# Changes to an antibody Fv directed at an Aureivirga TraQ protein

The target was a TraQ conjugal transfer family protein from Aureivirga.

Target sequence: MRKYMIYLVLSVLFLMSCNSDDENPNFSITASYYQNIIVNTDTEIEVLIIPVENSIDSVYYYSYQLNGAGQVRIKDGDELQPGDEFETERLTSAFIFTPTQLGANYLNFTIHNNNSSREFEIFYDVIAE

Starting Fv, numbered sequentially along each chain: VH: QVQLQQPGTDLVKPGASVKLSCKASGYTFTNYAMHWVKQRPGQGLEWIGNIYPRSGKTNQNEKFKNKATLTVDKSSSTAYMHLSSLTSEDSAVYYCAIRTDDNAYWGQGTTLTVSS VL: DIVMTQSQKFMSTSVGDRVSVTCKASQNVLIAVAWYQQKPGQSPKALIYSASNRASGVPDRFTGSGSGTDFTLTISDVQSEDLTEYFCEQVHEYPDTFGGGTKLEIK

The predicted pose of the binder on its target:
């Protein structure tokens, strides 16, 4: 299994109405990435929030949606259901994804603070042992 | 104007319990985590833990796991720290604090004295 | 727990000087470091967060730098009101931990 570190400087998906001029995000995101992962095997997702210069937000809220099947939990913590929010003041967070469905799995994370929001997607190709 | 109001002093006997308060004003109480910090005379600052008023979830320094319990009352915008089984080691100034979008705000501190 | 070490407990300086207060983390804390000023009998006041971001209302003479394990608070053009105590704090991993403090004194 090859580990890749991908720097997701701008990971916001603008689906229809883009309002980036009115919504100027005050942080960027770097997240770990694995191309192929093994079914029923824990995969760590490391996320780093990088506040932009003069950004001051202190509380971040994570949530996720999964296209696929599996479990997401906070590393050394509780399981998160899709749509549950995880509050943190930390710039780094780690999650454990344990996939249970072969093939394409997409994790969509949303990270917001009181001022702005970012989304990013992680694609996994889940393979048999 | 953000303010965190704490009682200035409290005097208690060893073995007792105390509930320290921190009344917040000037911001949306549920937007920021409330922190508690201990400072003994001539010593540095020691982080006790925080509480997220929105969810009630806490993170706590293991050193204070059996000493301090953090709660909030959203209706009065007040955070509480309950300290149990007090000893002379608990004599200190206790601060509440928040980190907002542009600054950090600290209460004036409560000086707790544990004395027979 | 991450130990934050301020190796100089006292530093001598003069009004108008440039002084640098250092803080070393026992492990990589990325940029998750804040700096505070505390005057006698007062609560701490935030100066810097995220290693280099100045808190609102803090004069430009205060600058923060560093990442990883080595962090510096620099005060240019020291004023008489700056002759007090400074603490670093890491907010990378729980529990948050503070440095032991550095007191700036008149030379």
């Amino acid at each position: 299994m090859r580990k890749y570190m991908i720097y997701l400087v701008l990971s916001v998906l603008f689906l229809m109405s883009c309002n980036s001029d009115d919504e100027n995000p005050n942080f960027s995101i770097t997240a770990s990435y694995y191309q192929n992962i093994i079914v029923n095997t824990d995969t760590e997702i490391e996320v780093l929030i990088i506040p932009v210069e003069n950004s001051i937000d202190s509380v971040y809220y994570y949530s996720y949606q999964l296209n696929g099947a599996g479990q997401v939990r906070i590393k050394d913590g509780d399981e998160l259901q899709p749509g549950d929010e995880f509050e943190t003041e930390r710039l780094t967070s780690a999650f454990i994804f344990t996939p249970t469905q072969l093939g394409a799995n997409y994790l969509n994370f949303t990270i917001h603070n009181n001022n702005s929001s970012r989304e990013f997607e992680i694609f996994y190709d889940v393979i048999a042992e | 104007q953000v303010q965190l109001q704490q009682p200035g002093t409290d005097l208690v006997k060893p073995g007792a319990s105390v509930k320290l308060s921190c009344k917040a004003s000037g911001y949306t109480f549920t937007n920021y985590a409330m922190h508690w910090v201990k400072q003994r005379p001539g010593q540095g600052l020691e982080w006790i833990g925080n509480i997220y008023p929105r969810s009630g979830k806490t993170n706590q320094n293991e050193k204070f796991k059996n000493k301090a319990t953090l709660t909030v009352d959203k209706s009065s915008s007040t955070a509480y720290m309950h300290l149990s089984s007090l000893t002379s080691e608990d004599s200190a100034v206790y601060y509440c604090a928040i980190r907002t979008d542009d600054n950090a705000y600290w209460g004036q501190g409560t000086t707790l004295t544990v004395s027979s | 727990d991450i130990v934050m070490t301020q190796s100089q407990k006292f530093m001598s300086t003069s009004v108008g000087d440039r002084v640098s207060v250092t803080c070393k983390a026992s492990q990589n804390v990325l940029i998750a470091v804040a700096w505070y000023q505390q005057k006698p009998g007062q609560s701490p006041k935030a100066l810097i967060y995220s290693a280099s971001n100045r808190a609102s209302g803090v004069p430009d003479r205060f600058t923060g730098s560093g990442s990883g394990t080595d962090f510096t608070l620099t005060i240019s053009d020291v004023q008489s009101e700056d002759l007090t105590e400074y603490f670093c704090e890491q907010v990378h991993e729980y529990p948050d931990t503070f440095g032991g403090g550095t007191k700036l004194e008149i030379k």

All structures and shifts in binding described here were computed rather than measured.

## Heavy R54Y/light N53E

Heavy R54, in CDR-H2, lay against target Y61 and formed a salt bridge with E85; light N53, in CDR-L2, grazed target V52–S55. Computed binding fell sharply from that of the starting design, the first incumbent. No reliable pose emerged. Both changes made the binder more negative, which may have suited this acidic target poorly.

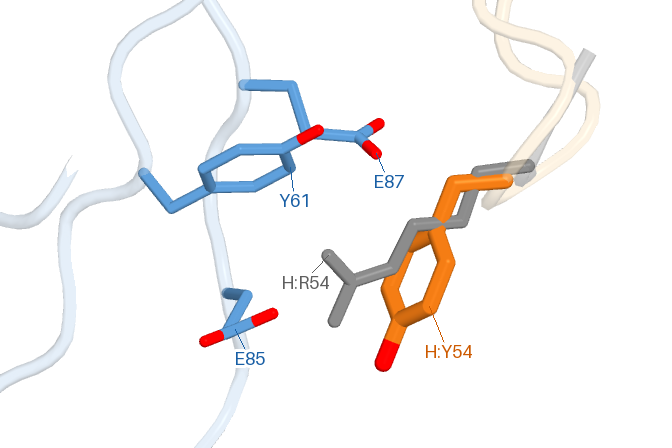
Heavy R54Y, with the old side chain gray, the new one orange, and target Y61, E85 and E87 blue. Here and below, any dashes link polar atoms that lie close in one sampled model; only those that persist from model to model count as bonds in the text.

## Heavy D101N

In CDR-H3, heavy D101 hydrogen-bonded to target N115 and the I56 backbone, close to the like charge of D57. The change was predicted to be tolerated, and the incumbent stayed. Asparagine rested against target D57, so relief of repulsion perhaps offset the lost bonds.

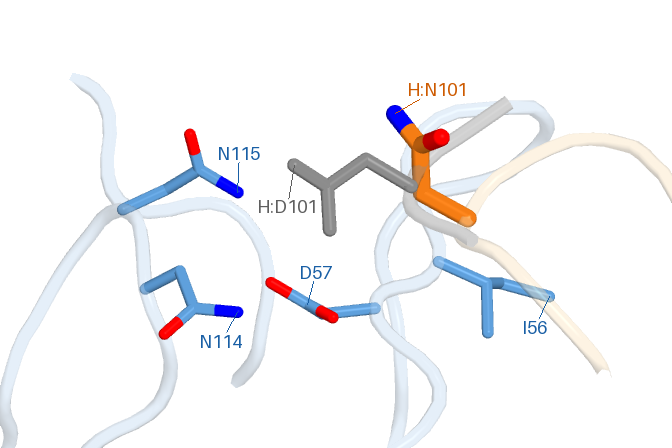
Heavy D101N beside target I56, D57, N114 and N115.

## Heavy Y52Q

Heavy Y52, in CDR-H2, nestled against target V59, E87, T88 and E89 and hydrogen-bonded to the E89 backbone. The modelled interface deteriorated severely, leaving no dependable pose. Glutamine can form hydrogen bonds, but probably could not replace the ring's broad surface.

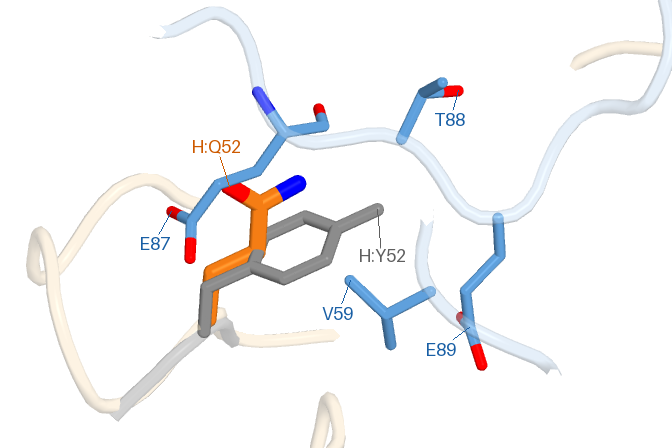
Heavy Y52Q laid onto the incumbent's pose, with target V59 and E87–E89.

## Heavy D101L/light H92Y

Heavy D101 still sat near target D57, while light H92, in CDR-L3, brushed target R90 and T92. Computed binding went up, and this mutant became the incumbent. Leucine contacted target P51, S55 and I56 and kept the backbone bond to I56; the tyrosine only skimmed target R90. Exchanging an acid for added packing seemed the likelier cause, although neither change was tested alone.

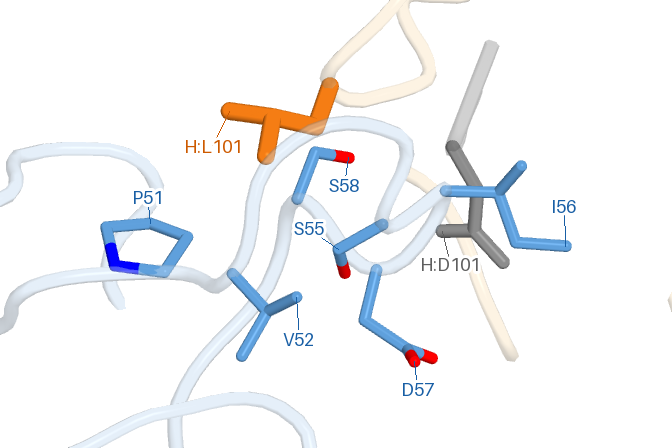
Heavy D101L, with the old binder laid onto the new pose, near target P51, V52 and S55–S58.

## Heavy D102S

Heavy D102, in CDR-H3, made only glancing contact with target S55 and I56. Serine was predicted to be advantageous and was carried forward. It lay against target N54 and bonded to the S55 backbone through both its hydroxyl and its main chain. Nearby, heavy L101 switched its backbone bond from target I56 to D57, and heavy Y32 and light Y49 gained bonds to the same loop. A small, neutral residue probably allowed a closer fit.

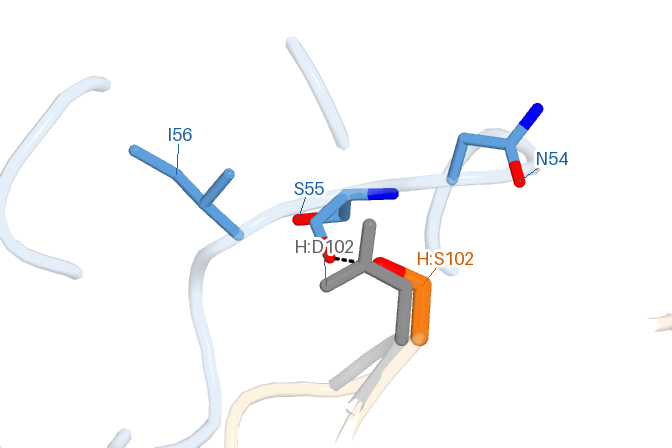
Heavy D102S with target N54, S55 and I56.

## Heavy A33P/heavy N50S

Both residues met target E89: heavy A33, in CDR-H1, by packing, and heavy N50, in CDR-H2, by a hydrogen bond. The pair was predicted to be very damaging, and the Fv could not be placed with confidence. Proline may have distorted the site, or serine may have been too short to reach the carboxylate.

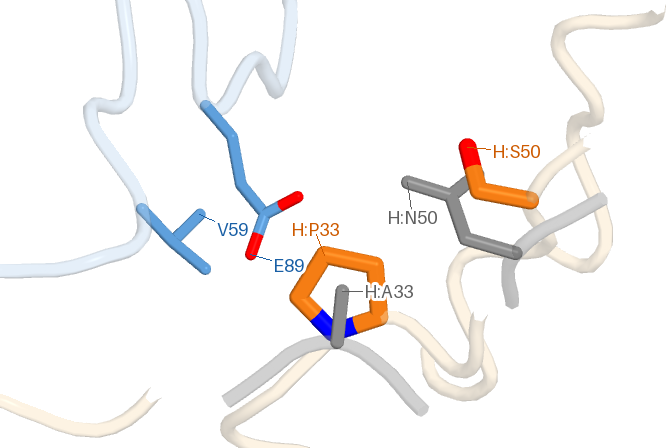
Heavy A33P/heavy N50S with target V59 and E89.

## Heavy L101N/light A32F

Heavy L101 touched target P51 and S55 and bonded to the D57 backbone; light A32, in CDR-L1, had no persistent partner. The modelled interface improved, making this mutant the incumbent. Asparagine preserved leucine's contacts, while phenylalanine reached target L48, L91 and T92. Covering that largely nonpolar patch was a plausible benefit, but the two contributions were not separated.

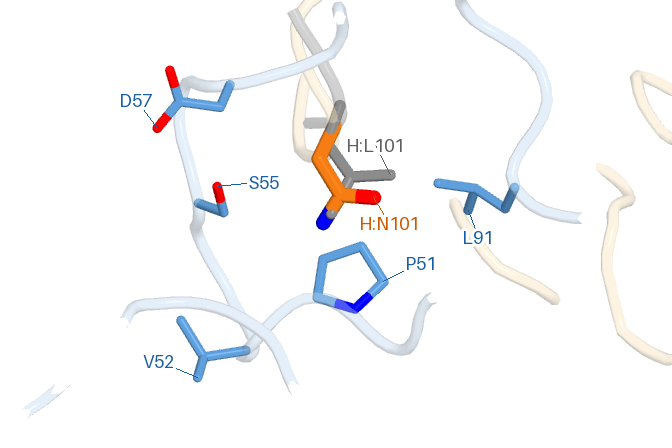
Heavy L101N among target P51, V52, S55, D57 and L91.

## Heavy Y52R/light F32L

Heavy Y52 covered target V59 and E87–E89, and light F32 covered the patch around target L91. Computed binding dropped steeply, with no trustworthy pose. Given the earlier glutamine result, losing the tyrosine ring was the stronger suspect.

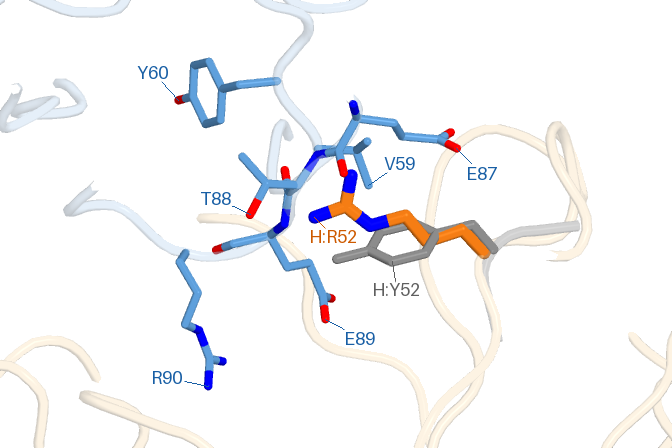
Heavy Y52R laid onto the incumbent's pose, with target V59, Y60 and E87–R90.

## Light V91Q/light D96Y

In CDR-L3, light V91 grazed target R90, with which light D96 formed a salt bridge. The modelled interface deteriorated. Glutamine found no steady partner, tyrosine merely brushed target R90, and heavy A33 and N50 lost contact with target E89. Breaking the charge pair probably loosened this region.

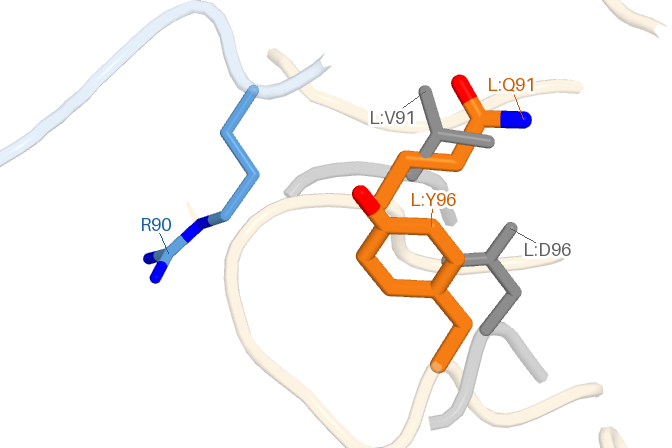
Light V91Q/light D96Y beside target R90.

## Heavy Y52R

Heavy Y52, seated on target V59 and E87–E89, was now replaced with light F32 left intact. Arginine alone was predicted to be highly damaging, again yielding no reliable pose. Even beside two target glutamates, a positive charge apparently could not substitute for the ring's shape.

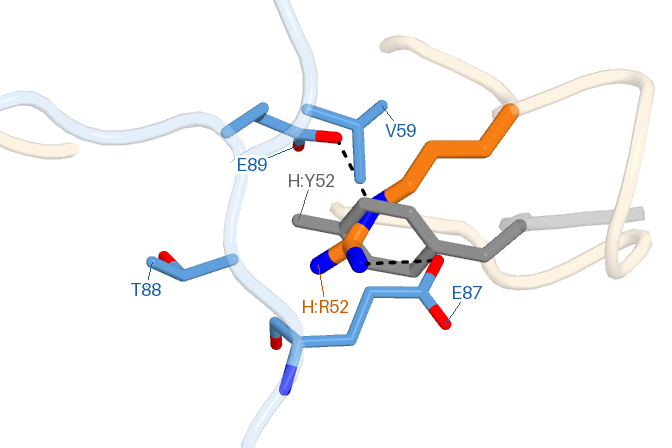
Heavy Y52R with target V59, E87, T88 and E89.

## Heavy Y32H/light F32D

Heavy Y32, in CDR-H1, bonded to the backbone of target I56; light F32 rested on target L48, L91 and T92. Computed binding held roughly level, and the incumbent was retained. Histidine bonded to target S58 instead, while aspartate scarcely reached target T92. Either the phenylalanine mattered less than its contacts suggested, or histidine compensated.

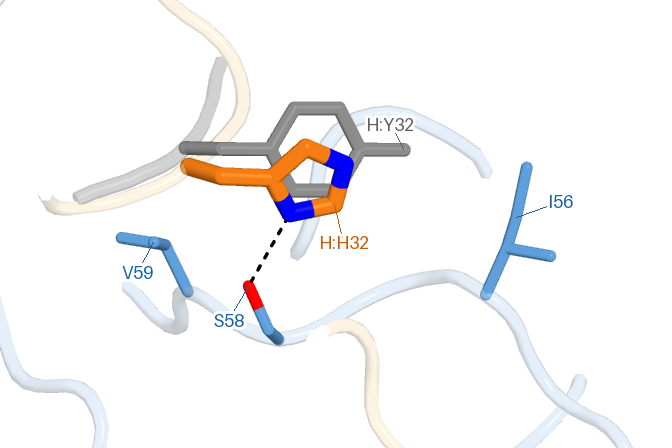
Heavy Y32H near target I56, S58 and V59.

## Heavy R54P

In the incumbent, heavy R54 both leaned on and hydrogen-bonded to target Y61. With proline, computed binding went far down and no convincing pose remained. Proline lacks arginine's reach and charge, and may also have bent CDR-H2.

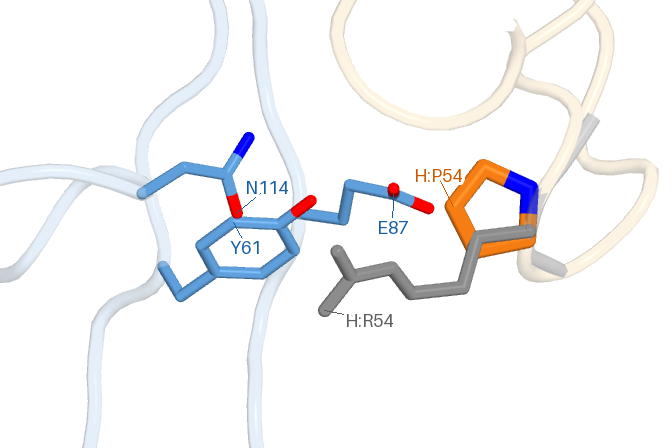
Heavy R54P laid onto the incumbent's pose, with target Y61, E87 and N114.

## Heavy N101D

Heavy N101 contacted target P51 and S55 and bonded to the D57 backbone. Restoring aspartate was predicted to be severely damaging. The pose shifted, and the aspartate bonded to target N26, S58 and the N54 backbone. Since the two residues had performed alike in the starting design, repulsion from target D57 perhaps became costly only after the intervening changes refitted CDR-H3.

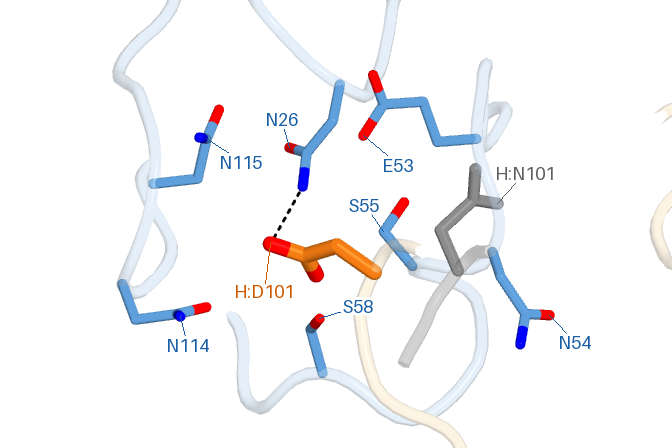
Heavy N101D, with the old binder laid onto the new pose, near target N26, E53–S55 and S58.

## Heavy A33K/light V91E

Heavy A33 abutted target E89, and light V91 lightly touched target R90. The modelled interface deteriorated greatly, and no pose was dependable. Although both new charges complemented their target neighbours, lysine may have been too large for alanine's space; the glutamate could also have contributed.

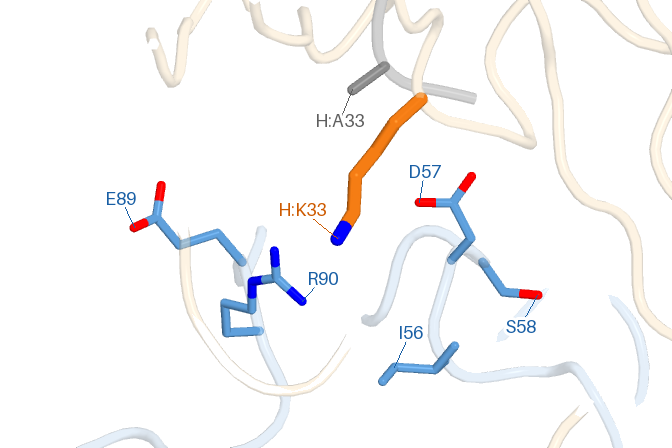
Heavy A33K with target I56–S58, E89 and R90.

## Light Y49R/light D96N

Light Y49, a framework residue, bonded to the backbone of target N54, while light D96 paired with target R90. Computed binding went down. Neither replacement held a lasting contact, and heavy N50 again lost its bond to target E89. The missing salt bridge was a likely cause, possibly alongside the lost tyrosine bond.

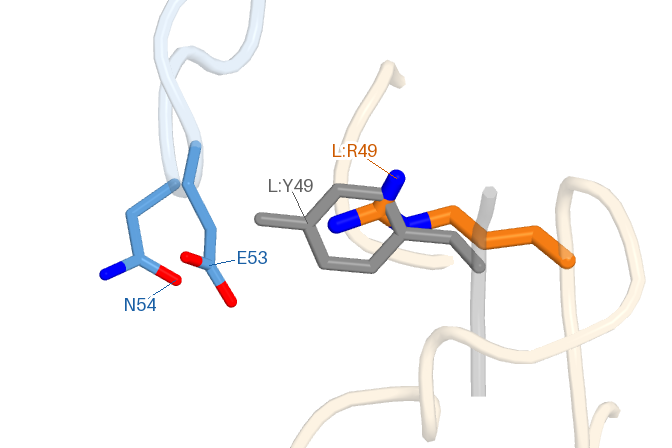
Light Y49R beside target E53 and N54.

## The final design and the target's preferences

The best design carried heavy D101N/heavy D102S/light A32F/light H92Y, and its predicted binding was far better than at the start.

Final sequences: VH: QVQLQQPGTDLVKPGASVKLSCKASGYTFTNYAMHWVKQRPGQGLEWIGNIYPRSGKTNQNEKFKNKATLTVDKSSSTAYMHLSSLTSEDSAVYYCAIRTNSNAYWGQGTTLTVSS VL: DIVMTQSQKFMSTSVGDRVSVTCKASQNVLIFVAWYQQKPGQSPKALIYSASNRASGVPDRFTGSGSGTDFTLTISDVQSEDLTEYFCEQVYEYPDTFGGGTKLEIK

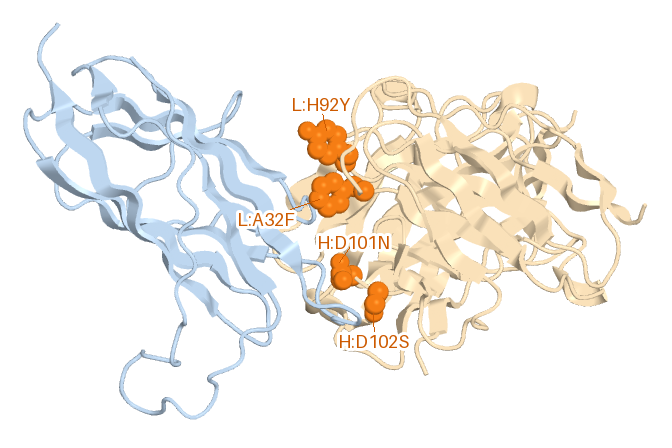
The final complex, with the target pale blue, the binder pale orange and the changed side chains as orange spheres.

The predictions favored an interface built around target E89 and R90. On the heavy chain, that meant aromatic Y52, small A33 and hydrogen-bonding H35 and N50 around target E89, with heavy R54 reaching target Y61. On the light chain, it meant acidic D96 opposite target R90. The evidence for heavy A33, heavy N50 and light D96 came from paired changes, and that for heavy H35 from contacts alone.

Along target N54–D57, the models preferred neutral CDR-H3 residues: asparagine or leucine at heavy 101 and serine at heavy 102. Light F32 added nonpolar contact but was not shown to be essential. The predictions argued against acids at heavy 101 and 102, replacing heavy Y52 or R54, crowding target E89, and giving up the salt bridge to target R90.